Mutating an antibody Fv against a DinB-like domain-containing protein

The target is a DinB-like domain-containing protein: MELLIKELKKLLIGGGAHVGLKDAAADIPFAMLGERPHGLPYSIWQLVEHIRIAQWDMLEFSKDGNHKSPKWPDEYWPEENAPADKNSWDKTLKQIDDDLNEFIELIQKRDLYEPIPHGSGQNILREAFQIADHAAYHIAEIVVIRRLLGIWK

The starting Fv, with its heavy (H:) and light (L:) chains each numbered sequentially: VH: QVQLQQSGPRLVRPSQTLSLTCAISGDSISKSYVLWSWIRQSPSRGLEWLGRTDSRNPGSNEYAVSVKSRITVNPDTSRNQFTLQLNSVTPEDTALYYCARVHVSPDAEYLDYWGQGTLVTVSS VL: QSALTQPASVSGSPGQSITISCTGTSSDIGGSDYVTWYQQHPDKAPKVLLYYVSKRASGVSSRFSGSKSGNTASLTISGLQAEDQADYHCSSAGPYGRFVFGGGTKLTVL

The predicted pose of the binder on its target:
């Protein structure tokens, strides 16, 4: 159990074999957050906010039987290509970090195999894997967009 | 040393197209962390941003609302230059036109190199 | 009409301090720290003085300082010198690489 929780924390934080979200979203010019190069369907903003919404949804589902998930797929995506302002961008990054830390605390206190009482058989272990897997998928898209725009390290 | 050299006609008749070129030396139009922009200046309106291109993603050009229906900015990577075309000009388009480089970073979004300026008069 | 409001002119004597205001809305100055001040001498292109509200561009004297409160940005020039006589423009940058400018302020050093 202790080893499983240790490996889940590593997976959730990322930055092992490939960059994590903190590095993928660091040091991006505000002017570029809304660009969608070469007909790609999403901007960096849309991908980062999508990661936030999905992670937040899975955290709250794990905590609260009264949580109502957004409607798939449209409510998991922002409507605008770019954040309204710099403060909105900074707030999204902070919320991702705060929610991730809260989820990491939750996995240390809960039985990972016990079904979530208000779910349909889901347990905390499943939610942890999905948070990590979903983030890694979209982080790769963020890095590709940054390379295409000439703003990757 | 980065230099932006402008060229184009100084007199344009109403209803015609204003065309200006900005040639870049000491830098590449494809440089990372930059955009390329046109600005104009008149006594009545001051400085007015017109539009910008990202040479790596020209399909996502941005234009000021006031000119959006009439303006095109095109990068030309083979000649290391970019152009302004403003259609259907009127005397209100009379201004000093500048091209400029936009420096972008996490804490920067400003016009760091400017061309010499081209005074364009729109008159019969 | 310029998107940002600046006083048309300001004057001061050598050695004094002056402040130029730049007022916008929550959509520009109030919502963005990409506030830039440009200095423009006659017959020359504008030149960056300050960016990101208060950061000085390379080679700019510490006599120039900037701040922002709510929807108003301010440029302060301390220890006025004759060479400071110029036009001063503020700008705000938004998402997508868009800019808005103030109407400009003519500074006269008497």
């Amino acid at each position: 159990m202790e080893l499983l929780i240790k490996e889940l924390k590593k997976l959730l934080i990322g930055g092992g074999a490939h960059v994590g979200l903190k590095d993928a979203a660091a040091d991006i010019p505000f002017a570029m957050l809304g660009e969608r190069p070469h007909g790609l369907p999403y901007s960096i903003w849309q991908l980062v906010e999508h990661i936030r919404i999905a992670q937040w949804d899975m955290l709250e589902f794990s905590k609260d039987g009264n949580h109502k998930s957004p409607k798939w797929p449209d409510e998991y995506w922002p409507e605008e290509n770019a954040p309204a302002d710099k403060n909105s961008w900074d707030k999204t990054l902070k919320q991702i970090d705060d929610d991730l830390n809260e989820f990491i605390e939750l996995i240390q206190k809960r039985d990972l195999y016990e079904p979530i009482p208000h779910g349909s058989g889901q347990n905390i272990l499943r939610e942890a894997f999905q948070i990590a897997d979903h983030a890694a998928y979209h982080i790769a898209e963020i890095v590709v967009i940054r390379r295409l725009l000439g703003i990757w390290k | 040393q980065v230099q932006l050299q402008q060229s184009g006609p100084r007199l344009v008749r109403p209803s015609q197209t204003l065309s200006l070129t900005c040639a870049i030396s000491g830098d590449s139009i494809s440089k990372s962390y930059v955009l390329w922009s046109w600005i104009r200046q008149s006594p009545s309106r001051g400085l007015e941003w017109l539009g910008r291109t990202d040479s790596r993603n020209p399909g996502s050009n941005e234009y000021a609302v006031s000119v959006k229906s009439r303006i095109t900015v095109n990068p030309d990577t083979s000649r290391n230059q970019f152009t302004l075309q403003l259609n259907s000009v009127t005397p209100e388009d009379t201004a000093l036109y500048y091209c400029a480089r936009v420096h972008v970073s996490p804490d920067a979004e400003y016009l760091d190199y400017w061309g010499q300026g081209t005074l364009v008069t729109v008159s019969s | 009409q310029s998107a940002l409001t600046q006083p048309a002119s300001v004057s001061g004597s050598p050695g004094q301090s002056i402040t130029i205001s730049c007022t916008g809305t929550s959509s520009d100055i109030g919502g963005s720290d990409y506030v830039t001040w440009y200095q423009q001498h006659p017959d020359k292109a504008p030149k960056v003085l300050l960016y990101y509200v208060s950061k000085r561009a390379s080679g700019v004297s510490s006599r120039f300082s900037g701040s922002k409160s709510g929807n108003t940005a301010s440029l302060t020039i301390s220890g006025l010198q004759a060479e400071d006589q110029a036009d001063y423009h503020c700008s705000s940058a938004g998402p997508y690489g868009r800019f808005v400018f103030g109407g400009g302020t003519k500074l006269t050093v008497l």

All structures and outcomes below are predictions from a structural model, plausible but not verified by experiment.

Trial 1. The mutation L:G94L greatly improves the modelled interface over the starting design. This CDR-L3 position only grazes target Phe30, whether it holds glycine or leucine. The new contacts appear in CDR-H3, where H:Glu109 now rests against target Phe30 and hydrogen-bonds to the backbone of target Phe30 and Ala31. Leucine allows fewer backbone conformations than glycine, so it may act indirectly, by steadying its own loop and the neighbouring one. This variant becomes the current lead.

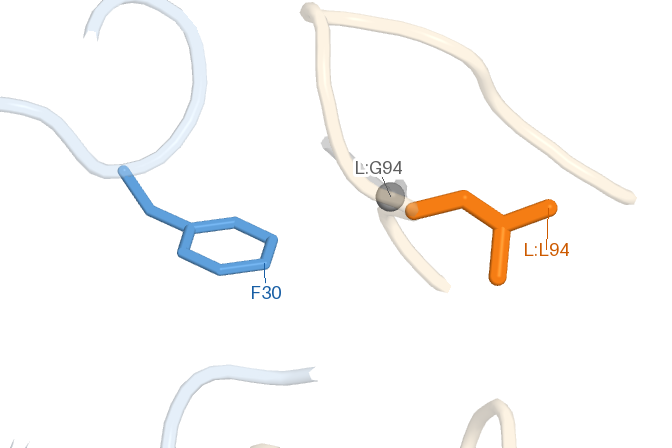
L:G94L beside target Phe30, with the old side chain in gray, the new one in orange and the target in blue. Only one of the repeated predictions is pictured each time, with dashes for its possible hydrogen bonds; the discussion ignores those that don't recur across predictions.

Trial 2. With H:K31S and L:S32N made together, the modelled interface improves. In CDR-H1, neither lysine nor serine at H:31 keeps a steady contact with the target. In CDR-L1, L:Asn32 lies against target Lys86, as the serine did. The pair removes a positive charge and lengthens a polar side chain, but the contacts do not explain the gain, and neither mutation can be credited alone. Both are carried forward.

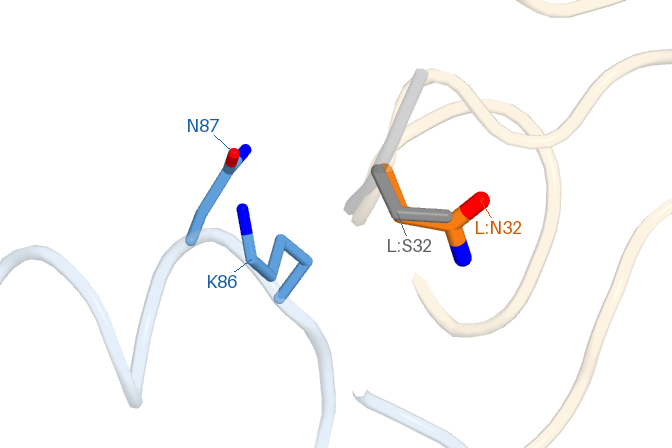
L:S32N with target Lys86 and Asn87.

Trial 3. L:P95L makes the modelled interface deteriorate sharply. In the current lead, L:Pro95 of CDR-L3 sits against Phe30, in a helix of the target. The leucine cannot be placed reliably, so there are no new contacts to interpret. Proline offers a compact nonpolar surface to an aromatic ring and also restrains the backbone, and leucine may fail to preserve that shape. The mutation is dropped.

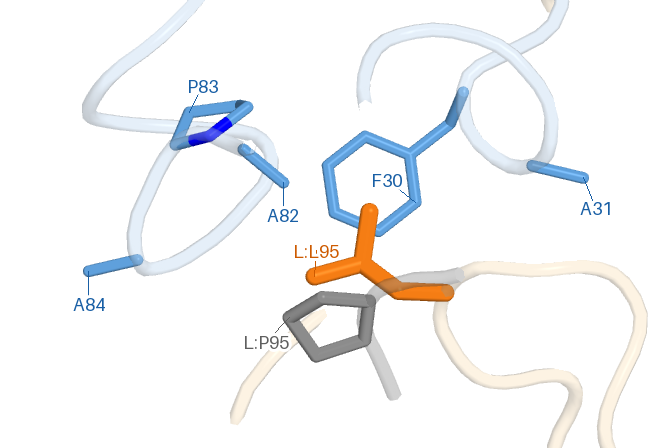
L:P95L with target Phe30, Ala31, Ala82, Pro83 and Ala84.

Trial 4. The mutation is H:D54L, in CDR-H2, and the modelled interface improves. The aspartate lay against target Glu35, bringing two negative charges close together. Leucine touches the same residue without a charge, so relief of repulsion is the likely benefit. Some contacts go: H:Asn57 no longer leans on target Leu149, H:Ser60 stops packing against target Glu35 while still hydrogen-bonding to it, and H:Glu109 loses its bond to the backbone of target Phe30. Removing an unfavorable pairing can apparently outweigh such losses. H:Leu54 joins the current lead.

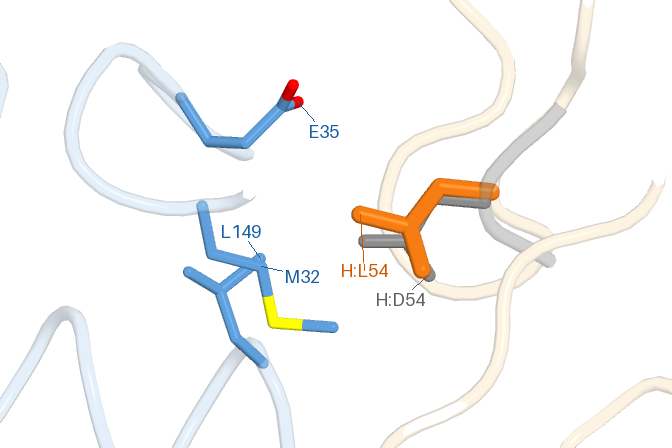
H:D54L with target Met32, Glu35 and Leu149.

Trial 5. When H:S32T is combined with L:P95L, the modelled interface deteriorates severely. In CDR-H1, threonine still touches target Gly150 but lacks the serine's hydrogen bond to its backbone, while H:Tyr33 gains a backbone bond there. L:Leu95 contacts target Phe30 and Ala82. Elsewhere, H:Leu35 and H:Leu54 meet target Met32, but H:Glu109 lets go of target Ala31 and L:Gly31 loses its backbone bond to target Lys86. L:P95L alone does comparable damage in trial 3, so it could account for this result, and the effect of H:S32T stays unclear. Neither is kept.

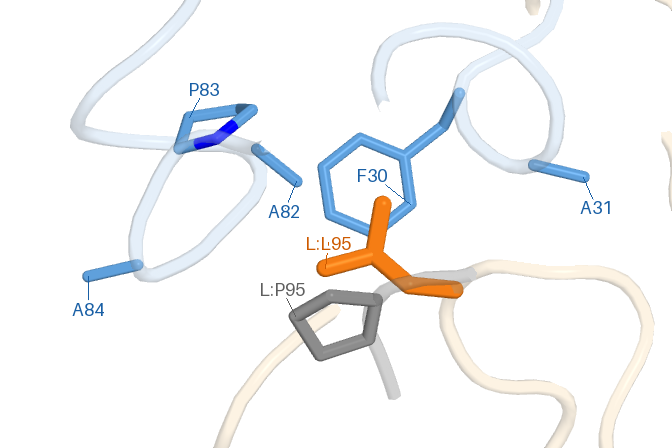
L:P95L amid target Phe30, Ala31 and Ala82 to Ala84.

Trial 6. The neighbouring CDR-L3 mutations L:P95M and L:Y96F cause the modelled interface to deteriorate. Methionine reaches beyond target Phe30 to Ala31, Leu33, Ala82 and Pro83. L:Phe96 stays against target Gly34 and Ala82 and gains a backbone bond to target Ala31. It has no hydroxyl, however, and the tyrosine's hydrogen bonds to the backbone of target Asn81 and Ala82 disappear. H:Glu109 again parts from target Ala31, and the bond from L:Gly31 to target Lys86 breaks. This trial alone cannot divide the cost between the mutations, and the current lead stands.

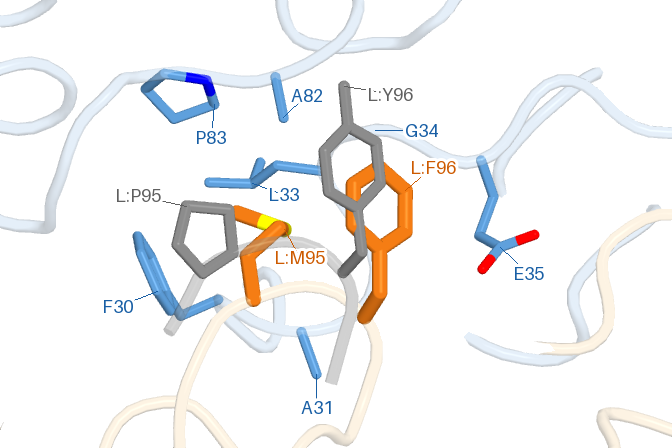
L:P95M and L:Y96F with target residues including Phe30, Ala31, Gly34 and Ala82.

Trial 7. H:E109Y is paired with L:Y96G, and the modelled interface deteriorates. H:Tyr109 lies against target Phe30 and Ala31 but gives up the glutamate's hydrogen bond to the Ala31 backbone. L:Gly96 makes a backbone bond to target Ala31, yet without a side chain it loses the tyrosine's hold on target Gly34, Asn81 and Ala82. L:Gly31 also loses a hydrogen bond to target Asn87. Each mutation removes polar contacts with the target's backbone, so either or both could be responsible. Both are discarded.

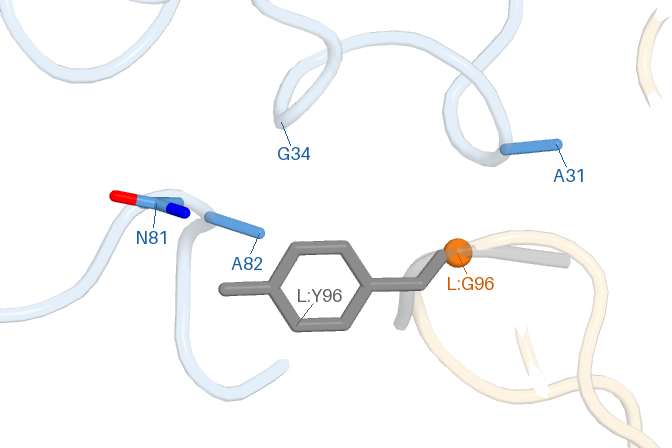
L:Y96G with target Ala31, Gly34, Asn81 and Ala82.

Trial 8. L:S26D, in CDR-L1, leaves the modelled interface essentially unchanged. Serine and aspartate alike only brush target Asp85. Compare this with trial 4, where the like charges were in direct contact. Here they are probably too far apart, or too exposed to water, for repulsion to matter. The current lead keeps its serine.

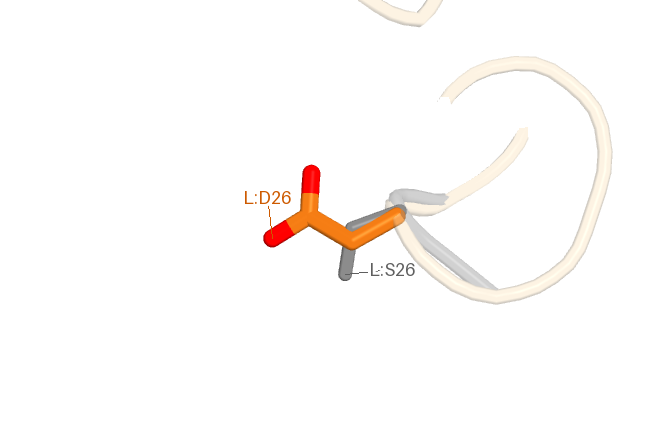
L:S26D, with no target residue near enough to be drawn.

Trial 9. After H:V104Y and L:Y96N, the modelled interface holds about level. In CDR-H3, H:Tyr104 extends the valine's contact with target Pro29 to Ala31 and Met32. L:Asn96 hydrogen-bonds to target Asn81 but lacks the packing of the aromatic ring it replaces. Hydrogen bonds from H:Tyr33 to target Ile151, H:Glu109 to target Ala31 and L:Gly31 to target Asn87 are lost. Added packing at one site may offset losses at the other, or asparagine may be an adequate polar substitute, and the pair cannot distinguish these readings. The current lead is retained.

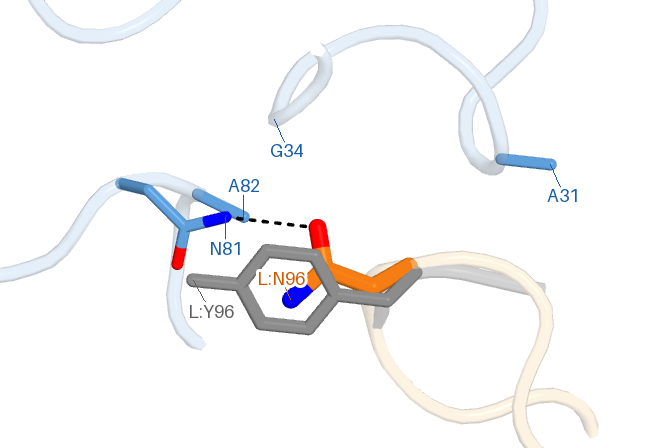
L:Y96N with target Ala31, Gly34, Asn81 and Ala82.

Trial 10. Combining H:L35F with H:P106H makes little difference to the modelled interface. In CDR-H1, phenylalanine settles against target Ala31 and Met32, which the leucine hardly reached. In CDR-H3, histidine touches target Asp27, as the proline did. Meanwhile H:Glu109 loses its hydrogen bond to target Ala31, which may cancel any benefit from the extra nonpolar contact. Neither mutation is carried forward.

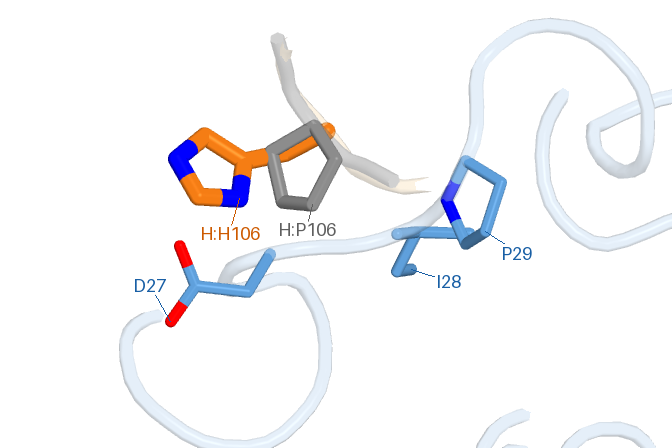
H:P106H with target Asp27, Ile28 and Pro29.

Trial 11. With H:L54F and H:S105K, the modelled interface stays much the same. H:Phe54 keeps the contact with target Glu35 and adds target Met32 and Leu149, while H:Lys105 in CDR-H3 only skims target Pro29, like the serine before it. H:Val104 gains contact with target Ala31, and H:Glu109 touches target Phe30 and bonds to its backbone. These additions bring no clear advantage, which fits the idea that losing the negative charge matters more at H:54 than gaining bulk, although the lysine could mask an effect. The current lead is unchanged.

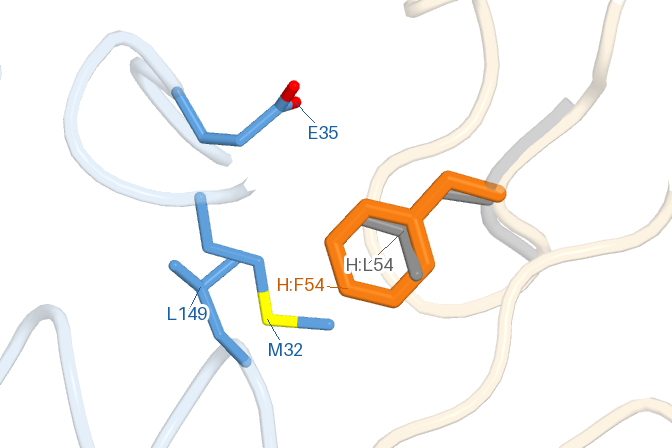
H:L54F with target Met32, Glu35 and Leu149.

Trial 12. Made on its own, L:P95M causes the modelled interface to deteriorate. Where proline touched target Phe30, methionine also spreads over target Ala31, Leu33, Ala82 and Pro83. L:Tyr96 gains a backbone bond to target Ala31, and H:Leu35 and H:Leu54 reach target Met32. Against this, H:Glu109 loses its hold on target Ala31, and L:Gly31 loses its backbone-to-backbone bond with target Asn87. The longer side chain may shift how the surrounding loops sit. It is enough to give a setback like that of trial 6, so that result need not implicate L:Y96F. The proline stays.

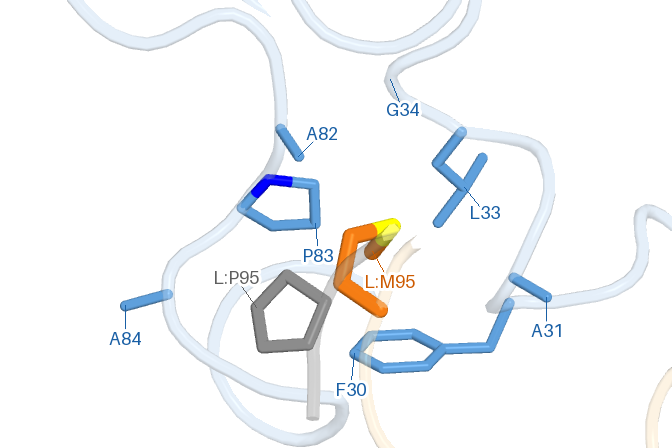
L:P95M with target residues including Phe30, Ala31, Leu33, Ala82 and Pro83.

Trial 13. L:P95F brings a large deterioration in the modelled interface. Phenylalanine keeps the contact with target Phe30 and adds target Ala82, Pro83 and Asp85, and the heavy chain gains contacts with target Met32 and His38. Yet H:Glu109 loses its hydrogen bond to target Ala31, and the backbone of L:Gly31 no longer pairs with that of target Lys86 and Asn87. Leucine, methionine and phenylalanine can all touch more of the target than proline does, and all fare worse. Proline's small, rigid ring probably lets the nearby loops keep their hydrogen bonds. The mutation is not kept.

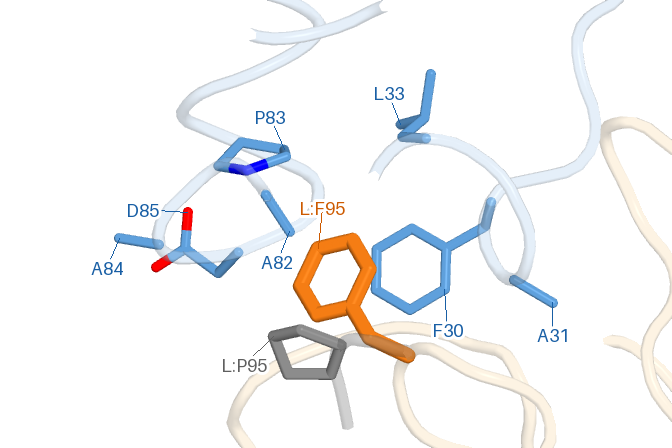
L:P95F with target residues including Phe30, Ala82, Pro83 and Asp85.

Trial 14. H:S105G has no appreciable effect on the modelled interface. Glycine, like serine, makes only glancing contact with target Pro29. Taken with the lysine of trial 11, this suggests that the side chain at this CDR-H3 position contributes little. The current lead remains as it is.

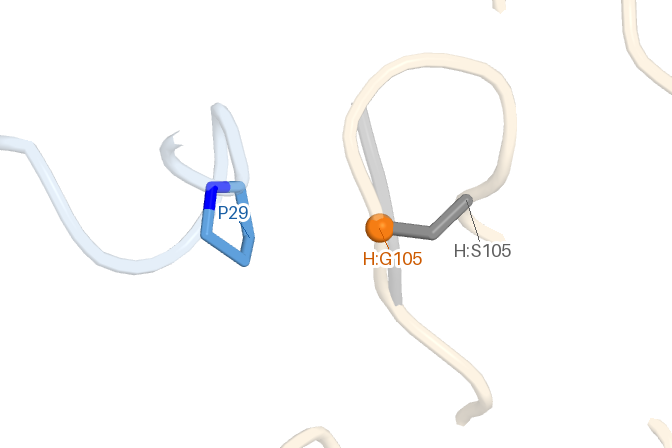
H:S105G beside target Pro29.

The best design overall is the lead reached in trial 4, carrying L:G94L, H:K31S, L:S32N and H:D54L. Its interface is modelled with confidence and is greatly improved over the start.

Its sequence is: VH: QVQLQQSGPRLVRPSQTLSLTCAISGDSISSSYVLWSWIRQSPSRGLEWLGRTLSRNPGSNEYAVSVKSRITVNPDTSRNQFTLQLNSVTPEDTALYYCARVHVSPDAEYLDYWGQGTLVTVSS VL: QSALTQPASVSGSPGQSITISCTGTSSDIGGNDYVTWYQQHPDKAPKVLLYYVSKRASGVSSRFSGSKSGNTASLTISGLQAEDQADYHCSSALPYGRFVFGGGTKLTVL

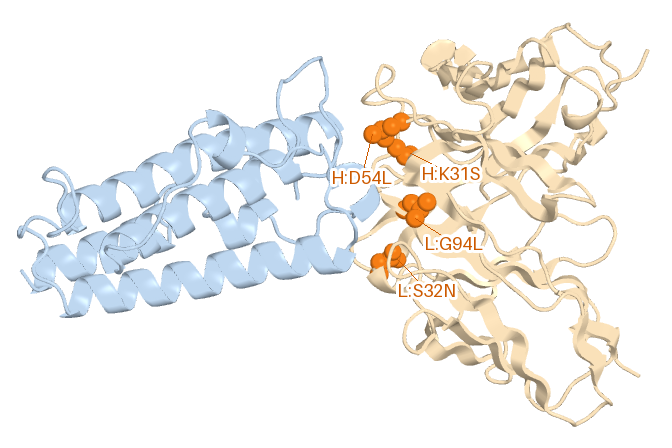
The whole final complex, with the target in pale blue, the binder in pale orange and the side chains that differ from the start as orange spheres.

The predictions favor a binder that meets target Phe30 with proline at L:95 and the aromatic ring of L:Tyr34, with leucine preferred to glycine at L:94. Around these, the best design hydrogen-bonds to the target's backbone: H:Glu109 to Ala31, L:Gly31 to Lys86 and Asn87, and L:Tyr96 to Asn81 and Ala82. A side chain that both packs and donates a hydrogen bond appears to suit L:96, though no trial changes it alone. H:Ser31 and L:Asn32 are favored as a pair.

At target Glu35, the predictions favor an uncharged, nonpolar residue at H:54, beside the salt bridge from H:Arg52 and the hydrogen bonds from H:Asn57 and H:Ser60. The rest of the modelled interface rests on H:Ser32, H:Tyr33 and H:Arg56, which offer polar groups and packing surface to target Leu149 through Ile151, and on the nonpolar H:Val104 and H:Pro106 against target Pro29 and Asp27.

The predictions argue against a negative charge at H:54, larger hydrophobic residues at L:95, and the combination of H:E109Y with L:Y96G. They are largely indifferent to the changes tried at the peripheral positions L:26 and H:105. Extra packing brings no predicted gain in these trials when it comes at the expense of hydrogen bonds to the target's backbone.